The target is a saccharopine dehydrogenase NADP binding domain-containing protein from Bacillales.

Target sequence: MMKQDIVVVGGYGHVGGQICKMLGDVYPGRVYAAGRRLEQAESFCQTMNGKVKPLQLTADESVDWQWLERTKLVIMCIDQESPAFARKCLMNGTHYMDISAKGSFLSQLEKLNAESCEATGVLSVGLALV

Starting minibinder sequence: GREFYALVILPDGRVYQVRVEVDDDGVTVDFSEPIDESEPVIAIVKVEDENGEPQVFLERIERPTRESFREFVERALEEFRRR

Modelled complex:
Amino acid sequence: MMKQDIVVVGGYGHVGGQICKMLGDVYPGRVYAAGRRLEQAESFCQTMNGKVKPLQLTADESVDWQWLERTKLVIMCIDQESPAFARKCLMNGTHYMDISAKGSFLSQLEKLNAESCEATGVLSVGLALV
Amino acid sequence: GREFYALVILPDGRVYQVRVEVDDDGVTVDFSEPIDESEPVIAIVKVEDENGEPQVFLERIERPTRESFREFVERALEEFRRR
């Protein structure tokens, strides 16, 4: 099974929703707005003409192996306390991008990137002086 | 200056990091790997300050060069300041 899907965790939130809209236009049918509340994901996706699909997901190390086999890229838009989910993504060949990470958590994610040779943890840090 | 990464998503779904420095002299951009300048990309940058909520800027860049990324980042910074 080829990895093709793009999963945006926090995808029905303000930041995640903007990302889902843009990516859904470029990769229609491959983008998932993911989070713990399926009904909210469904409500968001009703306005997307099928370009973005809802997904109920708890982003921790219990994530289903079959799901990981289909997922090429995870974009994380919510704060996490542990790098365990990111580690599981990278160790299973799923690219990981974290838009919310800062401080010491960002440092933990950077160490994971050095541990993986098949997928990349990609990080975004905002400008403090703008 | 401040160092951060912009994110690049290629048409085939691969992901790269673009290293960005912002200082008094301006914005400089450095690719971690060679990118095919003839293929469009989706570029993502998050801008935030001490007091405000972060904003995410997304742009499809038709010819991803150091100059086009620098221009994207500069537009995002200017837009953020105008809010």
């Amino acid at each position: 099974m080829m990895k093709q899907d793009i999963v945006v965790v926090g995808g029905y939130g303000h930041v995640g929703g903007q990302i889902c809209k843009m990516l859904g236009d470029v990769y229609p049918g491959r983008v998932y707005a993911a989070g713990r509340r399926l009904e909210q994901a469904e409500s968001f996706c009703q306005t997307m003409n099928g370009k973005v699909k809802p997904l109920q997901l708890t982003a921790d190390e219990s994530v289903d192996w079959q799901w990981l086999e289909r997922t090429k890229l995870v974009i994380m838009c919510i704060d996490q306390e542990s790098p365990a989910f990111a580690r599981k993504c990278l160790m299973n060949g799923t690219h990981y991008m974290d838009i919310s990470a800062k401080g010491s958590f960002l440092s933990q994610l950077e160490k994971l990137n050095a541990e993986s040779c098949e997928a990349t943890g990609v990080l975004s840090v905002g400008l403090a002086l703008v | 200056g401040r160092e951060f990464y912009a994110l690049v998503i290629l048409p085939d779904g691969r992901v790269y990091q673009v290293r960005v420095e912002v200082d008094d002299d301006g914005v400089t951009v450095d690719f971690s790997e060679p990118i095919d300048e003839s293929e469009p990309v989706i570029a993502i940058v998050k801008v935030e300050d001490e007091n405000g909520e972060p904003q995410v800027f997304l742009e499809r860049i038709e010819r991803p060069t150091r100059e086009s990324f620098r221009e994207f980042v500069e537009r995002a910074l200017e837009e953020f300041r105008r809010r």

All structures and binding effects described here are predicted by computation, and none has been measured.

The first variant combines Y5I, P11L, D49E and R81L. The original binder residues only graze the target: Y5 at S124 and V125, P11 at Y27, D49 at A128 and V130, and R81 at V130. This variant is predicted to bind far worse. It has no reliable pose, so contacts cannot explain the loss. The starting design remains the parent sequence, the one on which the next substitutions are made.

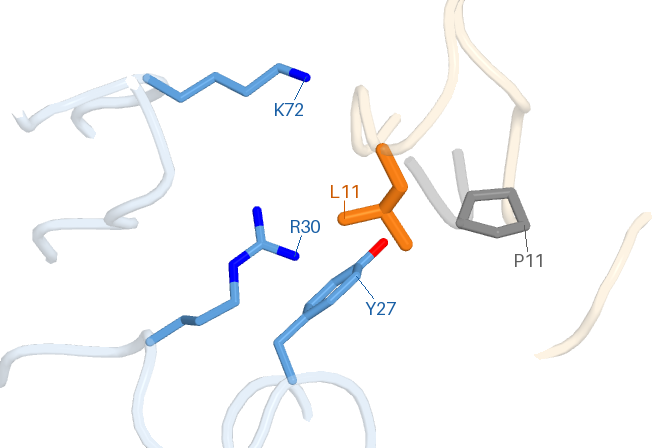
P11L, overlaid on the parent's pose near target Y27, R30 and K72, with the old side chain gray, the new one orange and target residues blue. Only one of the repeated predictions is pictured each time, with dashes for its possible hydrogen bonds; some don't hold up in repeat predictions, and the text doesn't count them.

Next come I44A, L58F and L77R. Binder I44 and L58, on neighboring strands, rest against target M97 and against I19 and M22 respectively, while helical L77 has no lasting target contact. The modelled variant binds less tightly than the parent sequence. Its placement is uncertain, though shrinking one hydrophobic contact while enlarging another may spoil the fit.

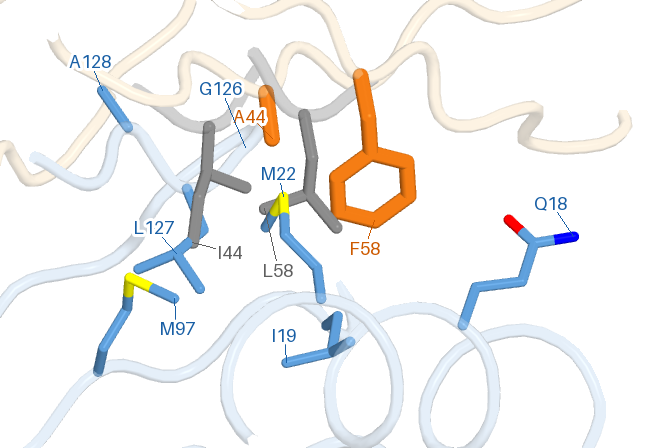
L58F and I44A with target Q18, I19, M22 and M97.

L7F and E50L alter the binder's first strand, where L7 lies against target M97 and V122, and a loop, where E50 brushes target A128. The pair sharply impairs predicted binding. No dependable pose emerges, and either substitution could be responsible.

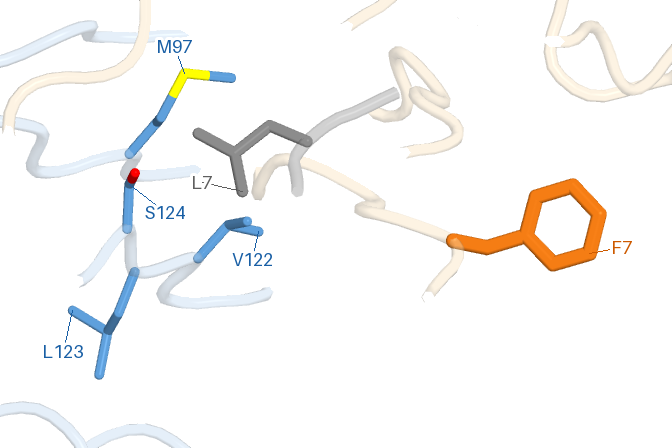
L7F, overlaid on the parent's pose beside target M97, V122, L123 and S124.

L7F now appears with Q17R, which replaces a loop glutamine that, like binder L7, touches target V122. This variant is expected to bind better and becomes the parent sequence. Binder F7 meets target M97 and V125, and R17 forms a salt bridge with target E110. Either the larger hydrophobic surface or the charge pair could help. Phenylalanine is evidently acceptable here, which casts suspicion on E50L, or on that particular pairing, in the previous variant.

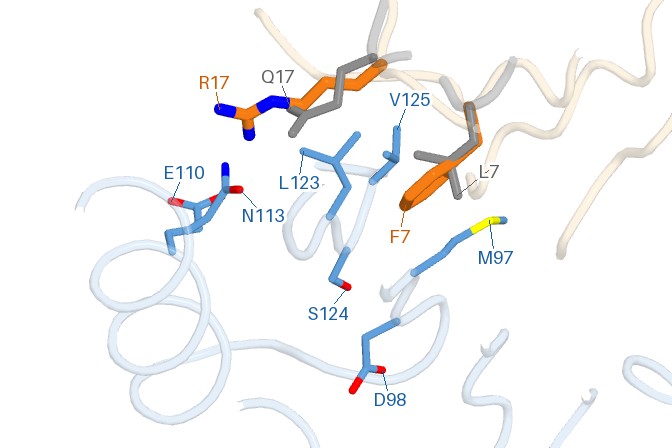
L7F and Q17R among target M97, E110, S124 and V125.

Consider Y5M, Y16E, E48L and D49N. Binder Y5 skims target V125 and G126, E48 shares a backbone hydrogen bond with target L129, and Y16 and D49 make no steady contact. Predicted binding is weaker than for the parent sequence. Although L48 adds a backbone bond to target L127 and contact with A128, binder R17 loses its salt bridge and R2 leaves target L129. Local gains may be outweighed by losses elsewhere.

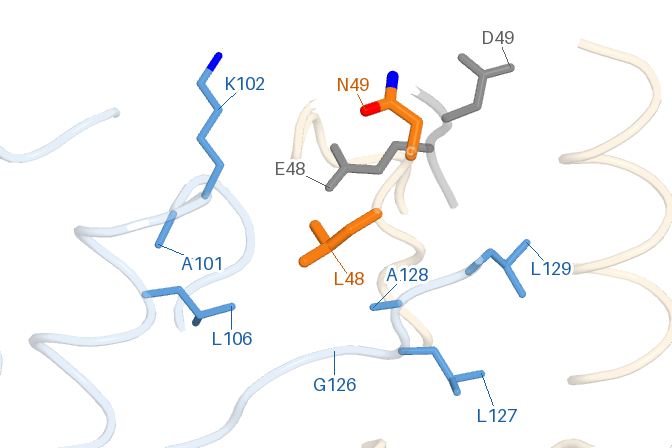
E48L and D49N near target K102, L127, A128 and L129.

Of the residues changed by V15P, Y16A, V22A and S38N, only V15, on the binder's second strand, holds a steady contact, with target L73. The combination improves predicted binding, and all four substitutions are carried forward. P15 touches target H95 and V122 as well as L73, A22 grazes target L127, and the backbone of binder D12 hydrogen-bonds to target K72. Proline's compact, rigid ring may suit this patch, although its effect is not isolated.

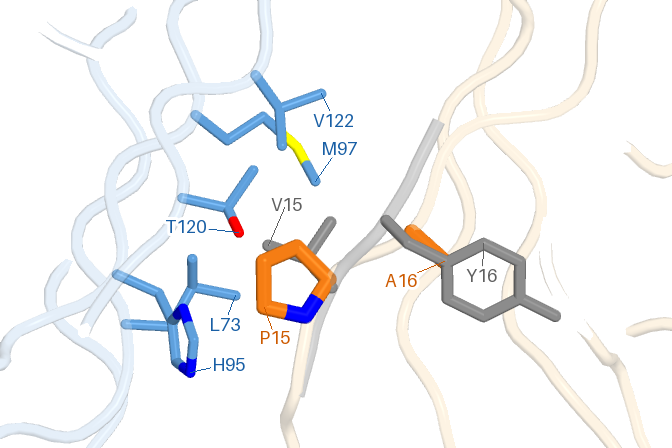
V15P and Y16A beside target L73, H95 and V122.

I9W and L58F enlarge two strand residues. Binder I9 sits against target L23, Y27 and L73, and L58 against target Q18, I19 and M22. The variant binds worse in the model and is set aside. W9 keeps its neighbors and also reaches target I6, while F58 loses Q18. These sites may fit medium aliphatic side chains better than large rings, which would also be consistent with the earlier L58F variant.

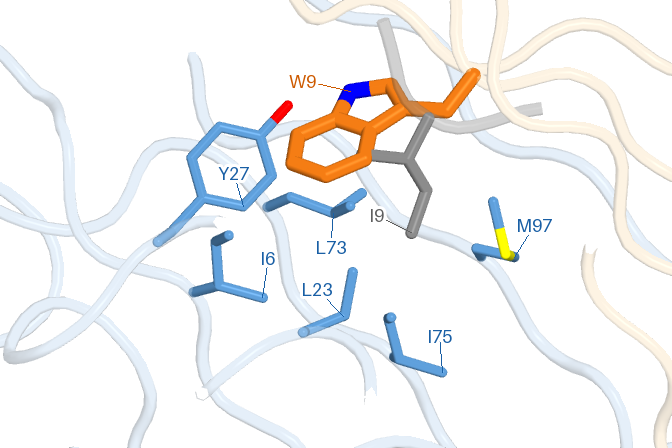
I9W among target I6, L23, Y27 and L73.

With Y5P and P15D, the changes fall on binder Y5, which grazes target V125, and P15, which contacts target L73, H95 and V122. The computed binding is much weaker than that of the parent sequence. The binder shifts, D15 only skims target N113 and V122, and binder I9 and D12 lose target L23 and K72 respectively. A carboxylate is probably a poor match for the largely nonpolar patch, and proline at position 5 removes a backbone hydrogen-bond donor from a strand.

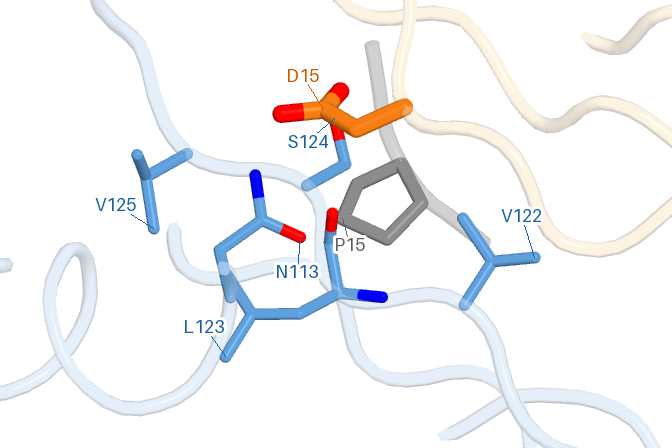
P15D near target N113, V122 and S124, with the parent binder overlaid on the new pose.

F7L and P15V restore two starting residues and are joined by A16V. In the parent sequence, F7 spans target M97, D98, I99, L123 and S124, P15 covers target L73, H95 and V122, and A16 has no steady partner. The set impairs predicted binding. L7 gives up D98 and I99 while picking up V122, and V15 trades H95 for M97. This supports keeping F7 and P15 together, without showing which matters more.

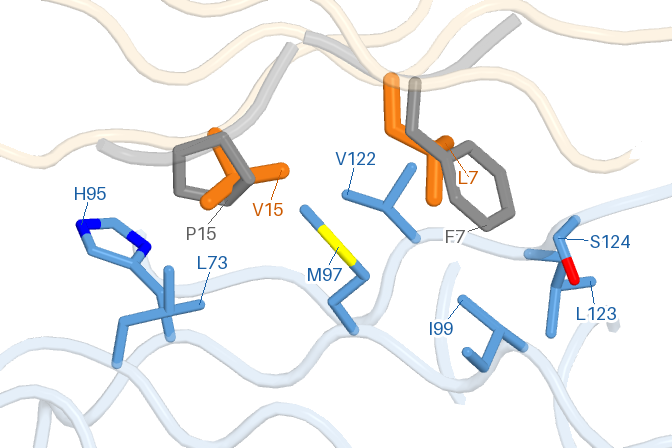
F7L and P15V with target L73, H95, M97, I99 and V122.

F4A and D49P change binder F4, which lies on target L127, and D49, which brushes target L129. The variant is predicted to bind about as well, and the parent sequence stays. A4 still reaches L127, and new backbone hydrogen bonds link binder Y5 to target S124 and binder P54 to target H14. In this pose the ring at position 4 seems dispensable, or its loss is compensated.

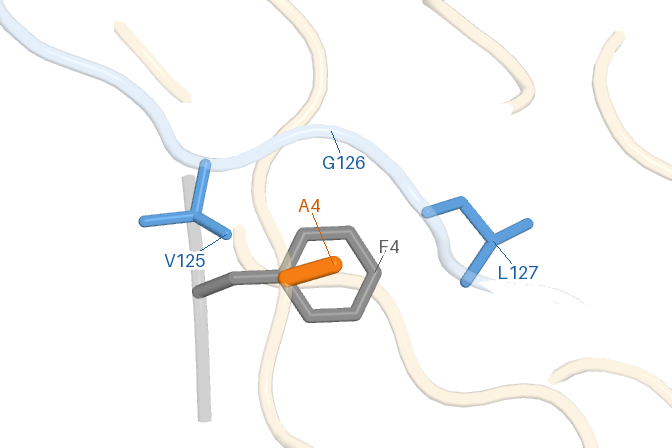
F4A beside target V125, G126 and L127.

The next pair is E3R and L77F. Binder E3 lightly touches target V125, and L77, in the binder's helix, leans on target L127. Modelled binding is about as tight as before, and neither substitution is kept. R3 finds no steady partner, while F77 contacts target A128 and V130. One hydrophobic contact seems simply to replace another.

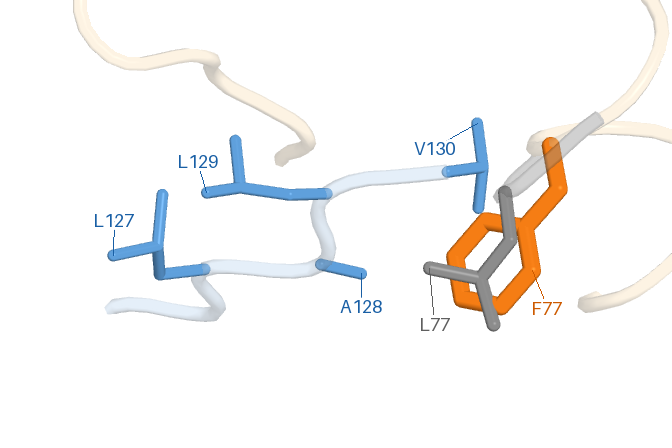
L77F near target L127, A128, L129 and V130.

E3R, again replacing the glutamate near target V125, is now combined with P54S, at a binder strand position with no steady target contact. This pair improves predicted binding and gives the new parent sequence. The pose shifts: R3 lies against target L127, binder F4 meets target A128, and the backbone of binder P11 bonds to target Y27. S54 makes no lasting contact. Since E3R brought no net gain alongside L77F, its value may depend on its partner, perhaps through a backbone adjustment that serine allows.

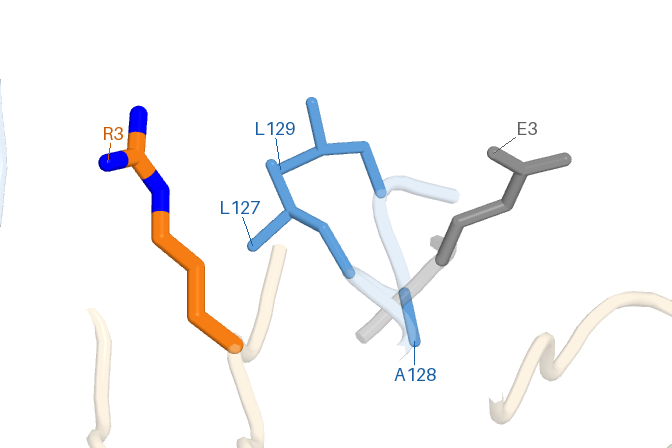
E3R near target L127, A128 and L129, with the parent binder overlaid on the new pose.

In the variant with R2L, T28V and I42V, the outgoing R2 grazes target A128 and L129, T28 has no steady contact, and I42 presses on M22 and L23 of a target helix. The variant is expected to bind better, and all three substitutions are retained. Though smaller, V42 also reaches target V26. Binder I9 gains target Y27 and the D12 backbone bonds to target R30, while the P11 bond is lost. Valine may let the sheet settle closer to the helix, but the other substitutions could contribute.

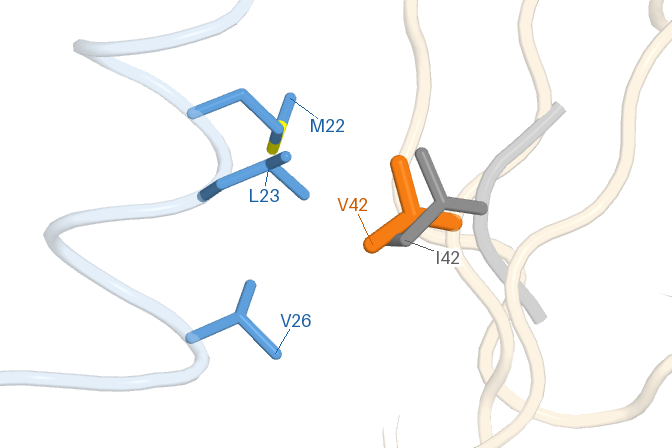
I42V against target M22, L23 and V26.

A6I, R17L and V18S replace residues with only glancing contacts: binder A6 near target G126 and A128, R17 near target E110, N113, V122 and L123, and V18 near target G126 and L127. Predicted affinity is about that of the parent sequence, which is kept. The I6 backbone and S18 both hydrogen-bond to target S124, and L17 meets target T120, but binder F7 loses target V125 and G126. The changes may cancel, and arginine at position 17 appears replaceable.

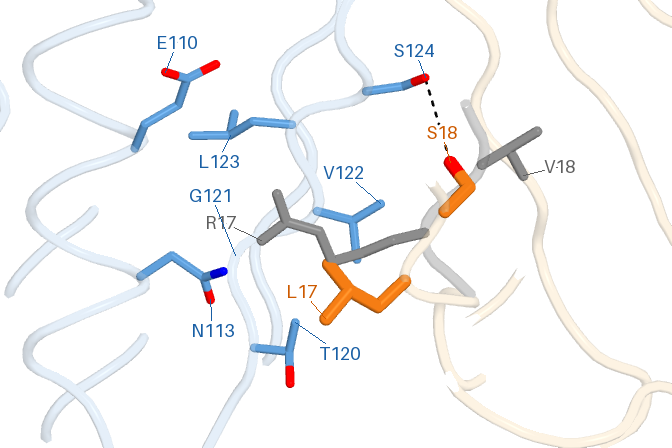
R17L and V18S near target E110, T120, V122 and S124.

Now take R14Y, V20A, V42T and R60H. Binder R14 rests on target H95, V20 on target A128, V42 on target M22, L23 and V26, and R60 on target V26. Together the substitutions weaken predicted binding. Y14 adds V122 and H60 keeps V26, but A20 only skims the target and T42 retains just L23. Threonine has nearly the shape of valine, so its hydroxyl may be unwelcome on this nonpolar helix face.

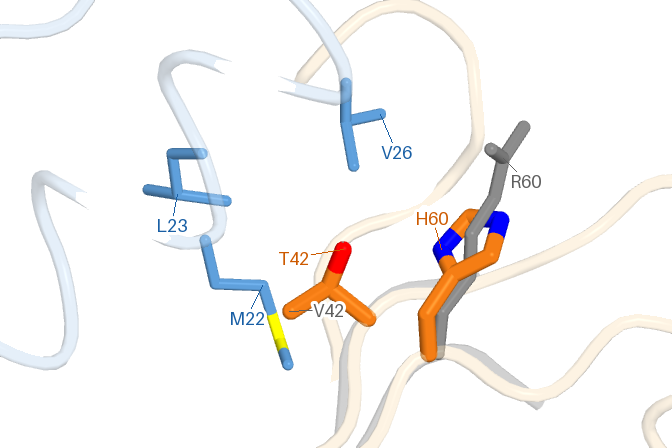
V42T and R60H beside target M22, L23 and V26.

R3E, P15V and R17Q return to starting residues, accompanied by L58A. Binder R3 currently contacts target L129, P15 target L73 and H95, and L58 target Q18, I19 and M22, while R17 only grazes the area around target E110. The variant binds far worse in the model. In a shifted pose, V15 and Q17 hydrogen-bond to target S124 and V125 respectively, but A58 keeps only M22 and binder I9 loses target Y27 and M97. The new polar contacts apparently cannot make up for the lost packing.

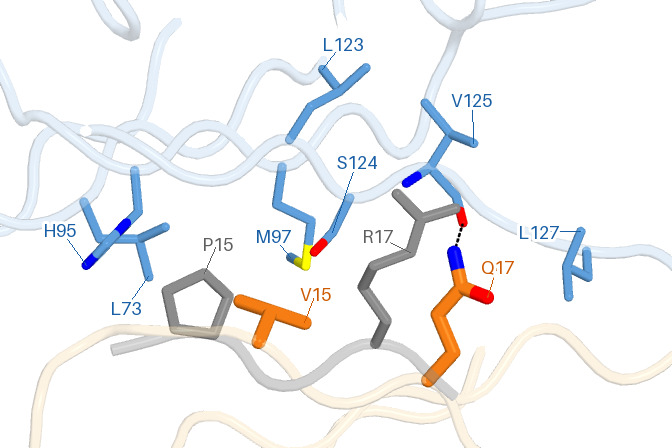
P15V and R17Q with target L73, H95, M97, S124 and V125.

E53D and E62D shorten two acidic binder residues, one in a strand and one in a loop, neither in steady contact with the target. The computed binding is weaker than for the parent sequence. The aspartates also make no steady contact. Binder R17 regains its salt bridge to target E110, yet F7 loses target D98 and I99, and I44 loses target I19. Any effect is presumably indirect, and the contacts do not reveal how it arises.

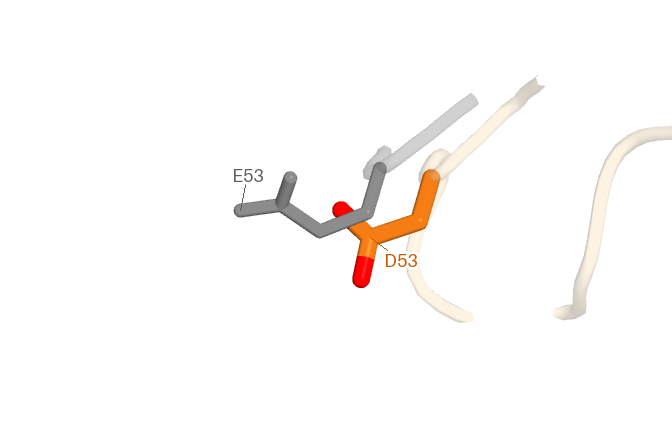
E53D, with no target residue close enough to be drawn.

Another variant combines A6G, I9L, V42L and E59Q. Binder I9 contacts target L23, Y27, L73 and M97, and V42 target M22, L23 and V26. A6 merely brushes target G126 and A128, as E59 does target M22. The set greatly impairs predicted binding. L9 keeps only L73, L42 loses V26, and the backbone bonds from binder L10 and D12 to target Y27 and R30 disappear. Leucine preserves hydrophobicity but branches farther from the backbone, so shape probably matters here. Glycine may also loosen the strand.

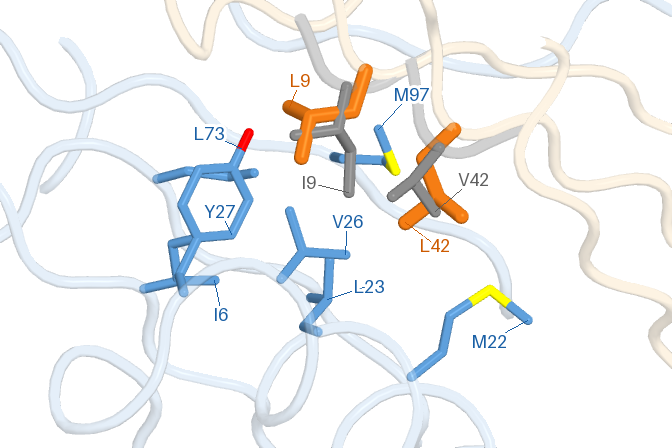
I9L and V42L among target M22, L23, V26, Y27, L73 and M97.

F4H, F7Y, I9N and R14G change the binder's first two strands. F4 shares a backbone bond with target A128 and touches V130, F7 spans target M97 to I99 plus V125 and G126, I9 sits among target L23, Y27, L73 and M97, and R14 lies on target H95. The variant is predicted to bind far worse. The binder moves, Y7 and N9 have no steady contacts, H4 and G14 only graze the target, and the backbone bonds of binder L10 and D12 are lost. Adding polarity to the central hydrophobic residues is a likely cause.

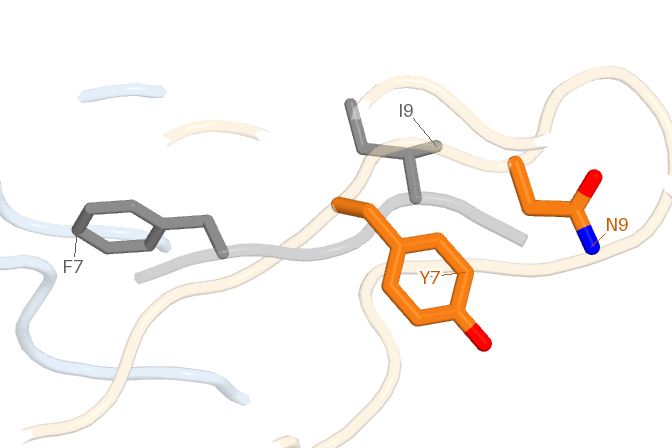
F7Y and I9N, with the parent binder overlaid on the new pose and no target residue close enough to be drawn.

The best design overall is the parent sequence established by R2L, T28V and I42V, which also carries E3R, L7F, V15P, Y16A, Q17R, V22A, S38N and P54S. It is predicted to bind far better than the starting design, with a confidently modelled interface.

Final sequence: GLRFYAFVILPDGRPARVRVEADDDGVVVDFSEPIDENEPVVAIVKVEDENGESQVFLERIERPTRESFREFVERALEEFRRR

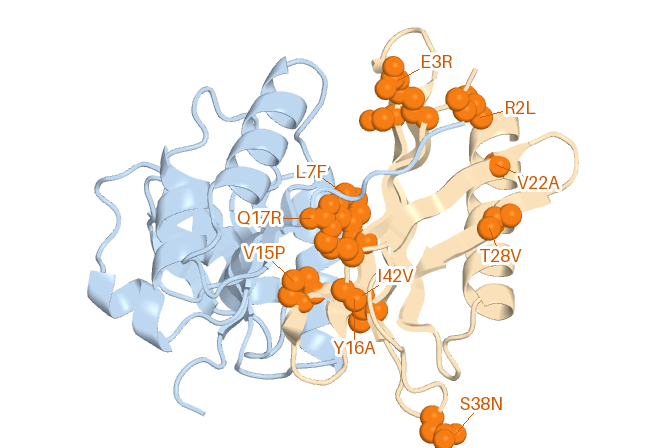
The final complex, with the target pale blue, the binder pale orange and side chains that differ from the start shown as orange spheres.

For this target, the predictions favor a closely fitted hydrophobic sheet, although these preferences all come from combined substitutions. At its center, binder position 7 suits phenylalanine against target M97, I99 and V125, position 9 suits isoleucine among target L23, Y27, L73 and M97, and position 15 suits proline against target L73 and H95. The target helix bearing I19, M22, L23 and V26 is best met by aliphatic side chains: valine at binder position 42, isoleucine at 44 and leucine at 58.

Polar contacts surround this core. The backbones of binder F4, L10 and D12 bond to target A128, Y27, and R30 and K72 respectively. Binder K46 bonds to the backbone of target I99, and E48 pairs with target K102. The salt bridge from binder R17 to target E110 appears optional.

The predictions argue against polar or charged replacements at binder positions 7, 9, 15 and 42, larger rings at 9 and 58, alanine at 44 and 58, and leucine at 9 and 42. They also disfavor gaining contacts at the edge when the price is looser packing at the center.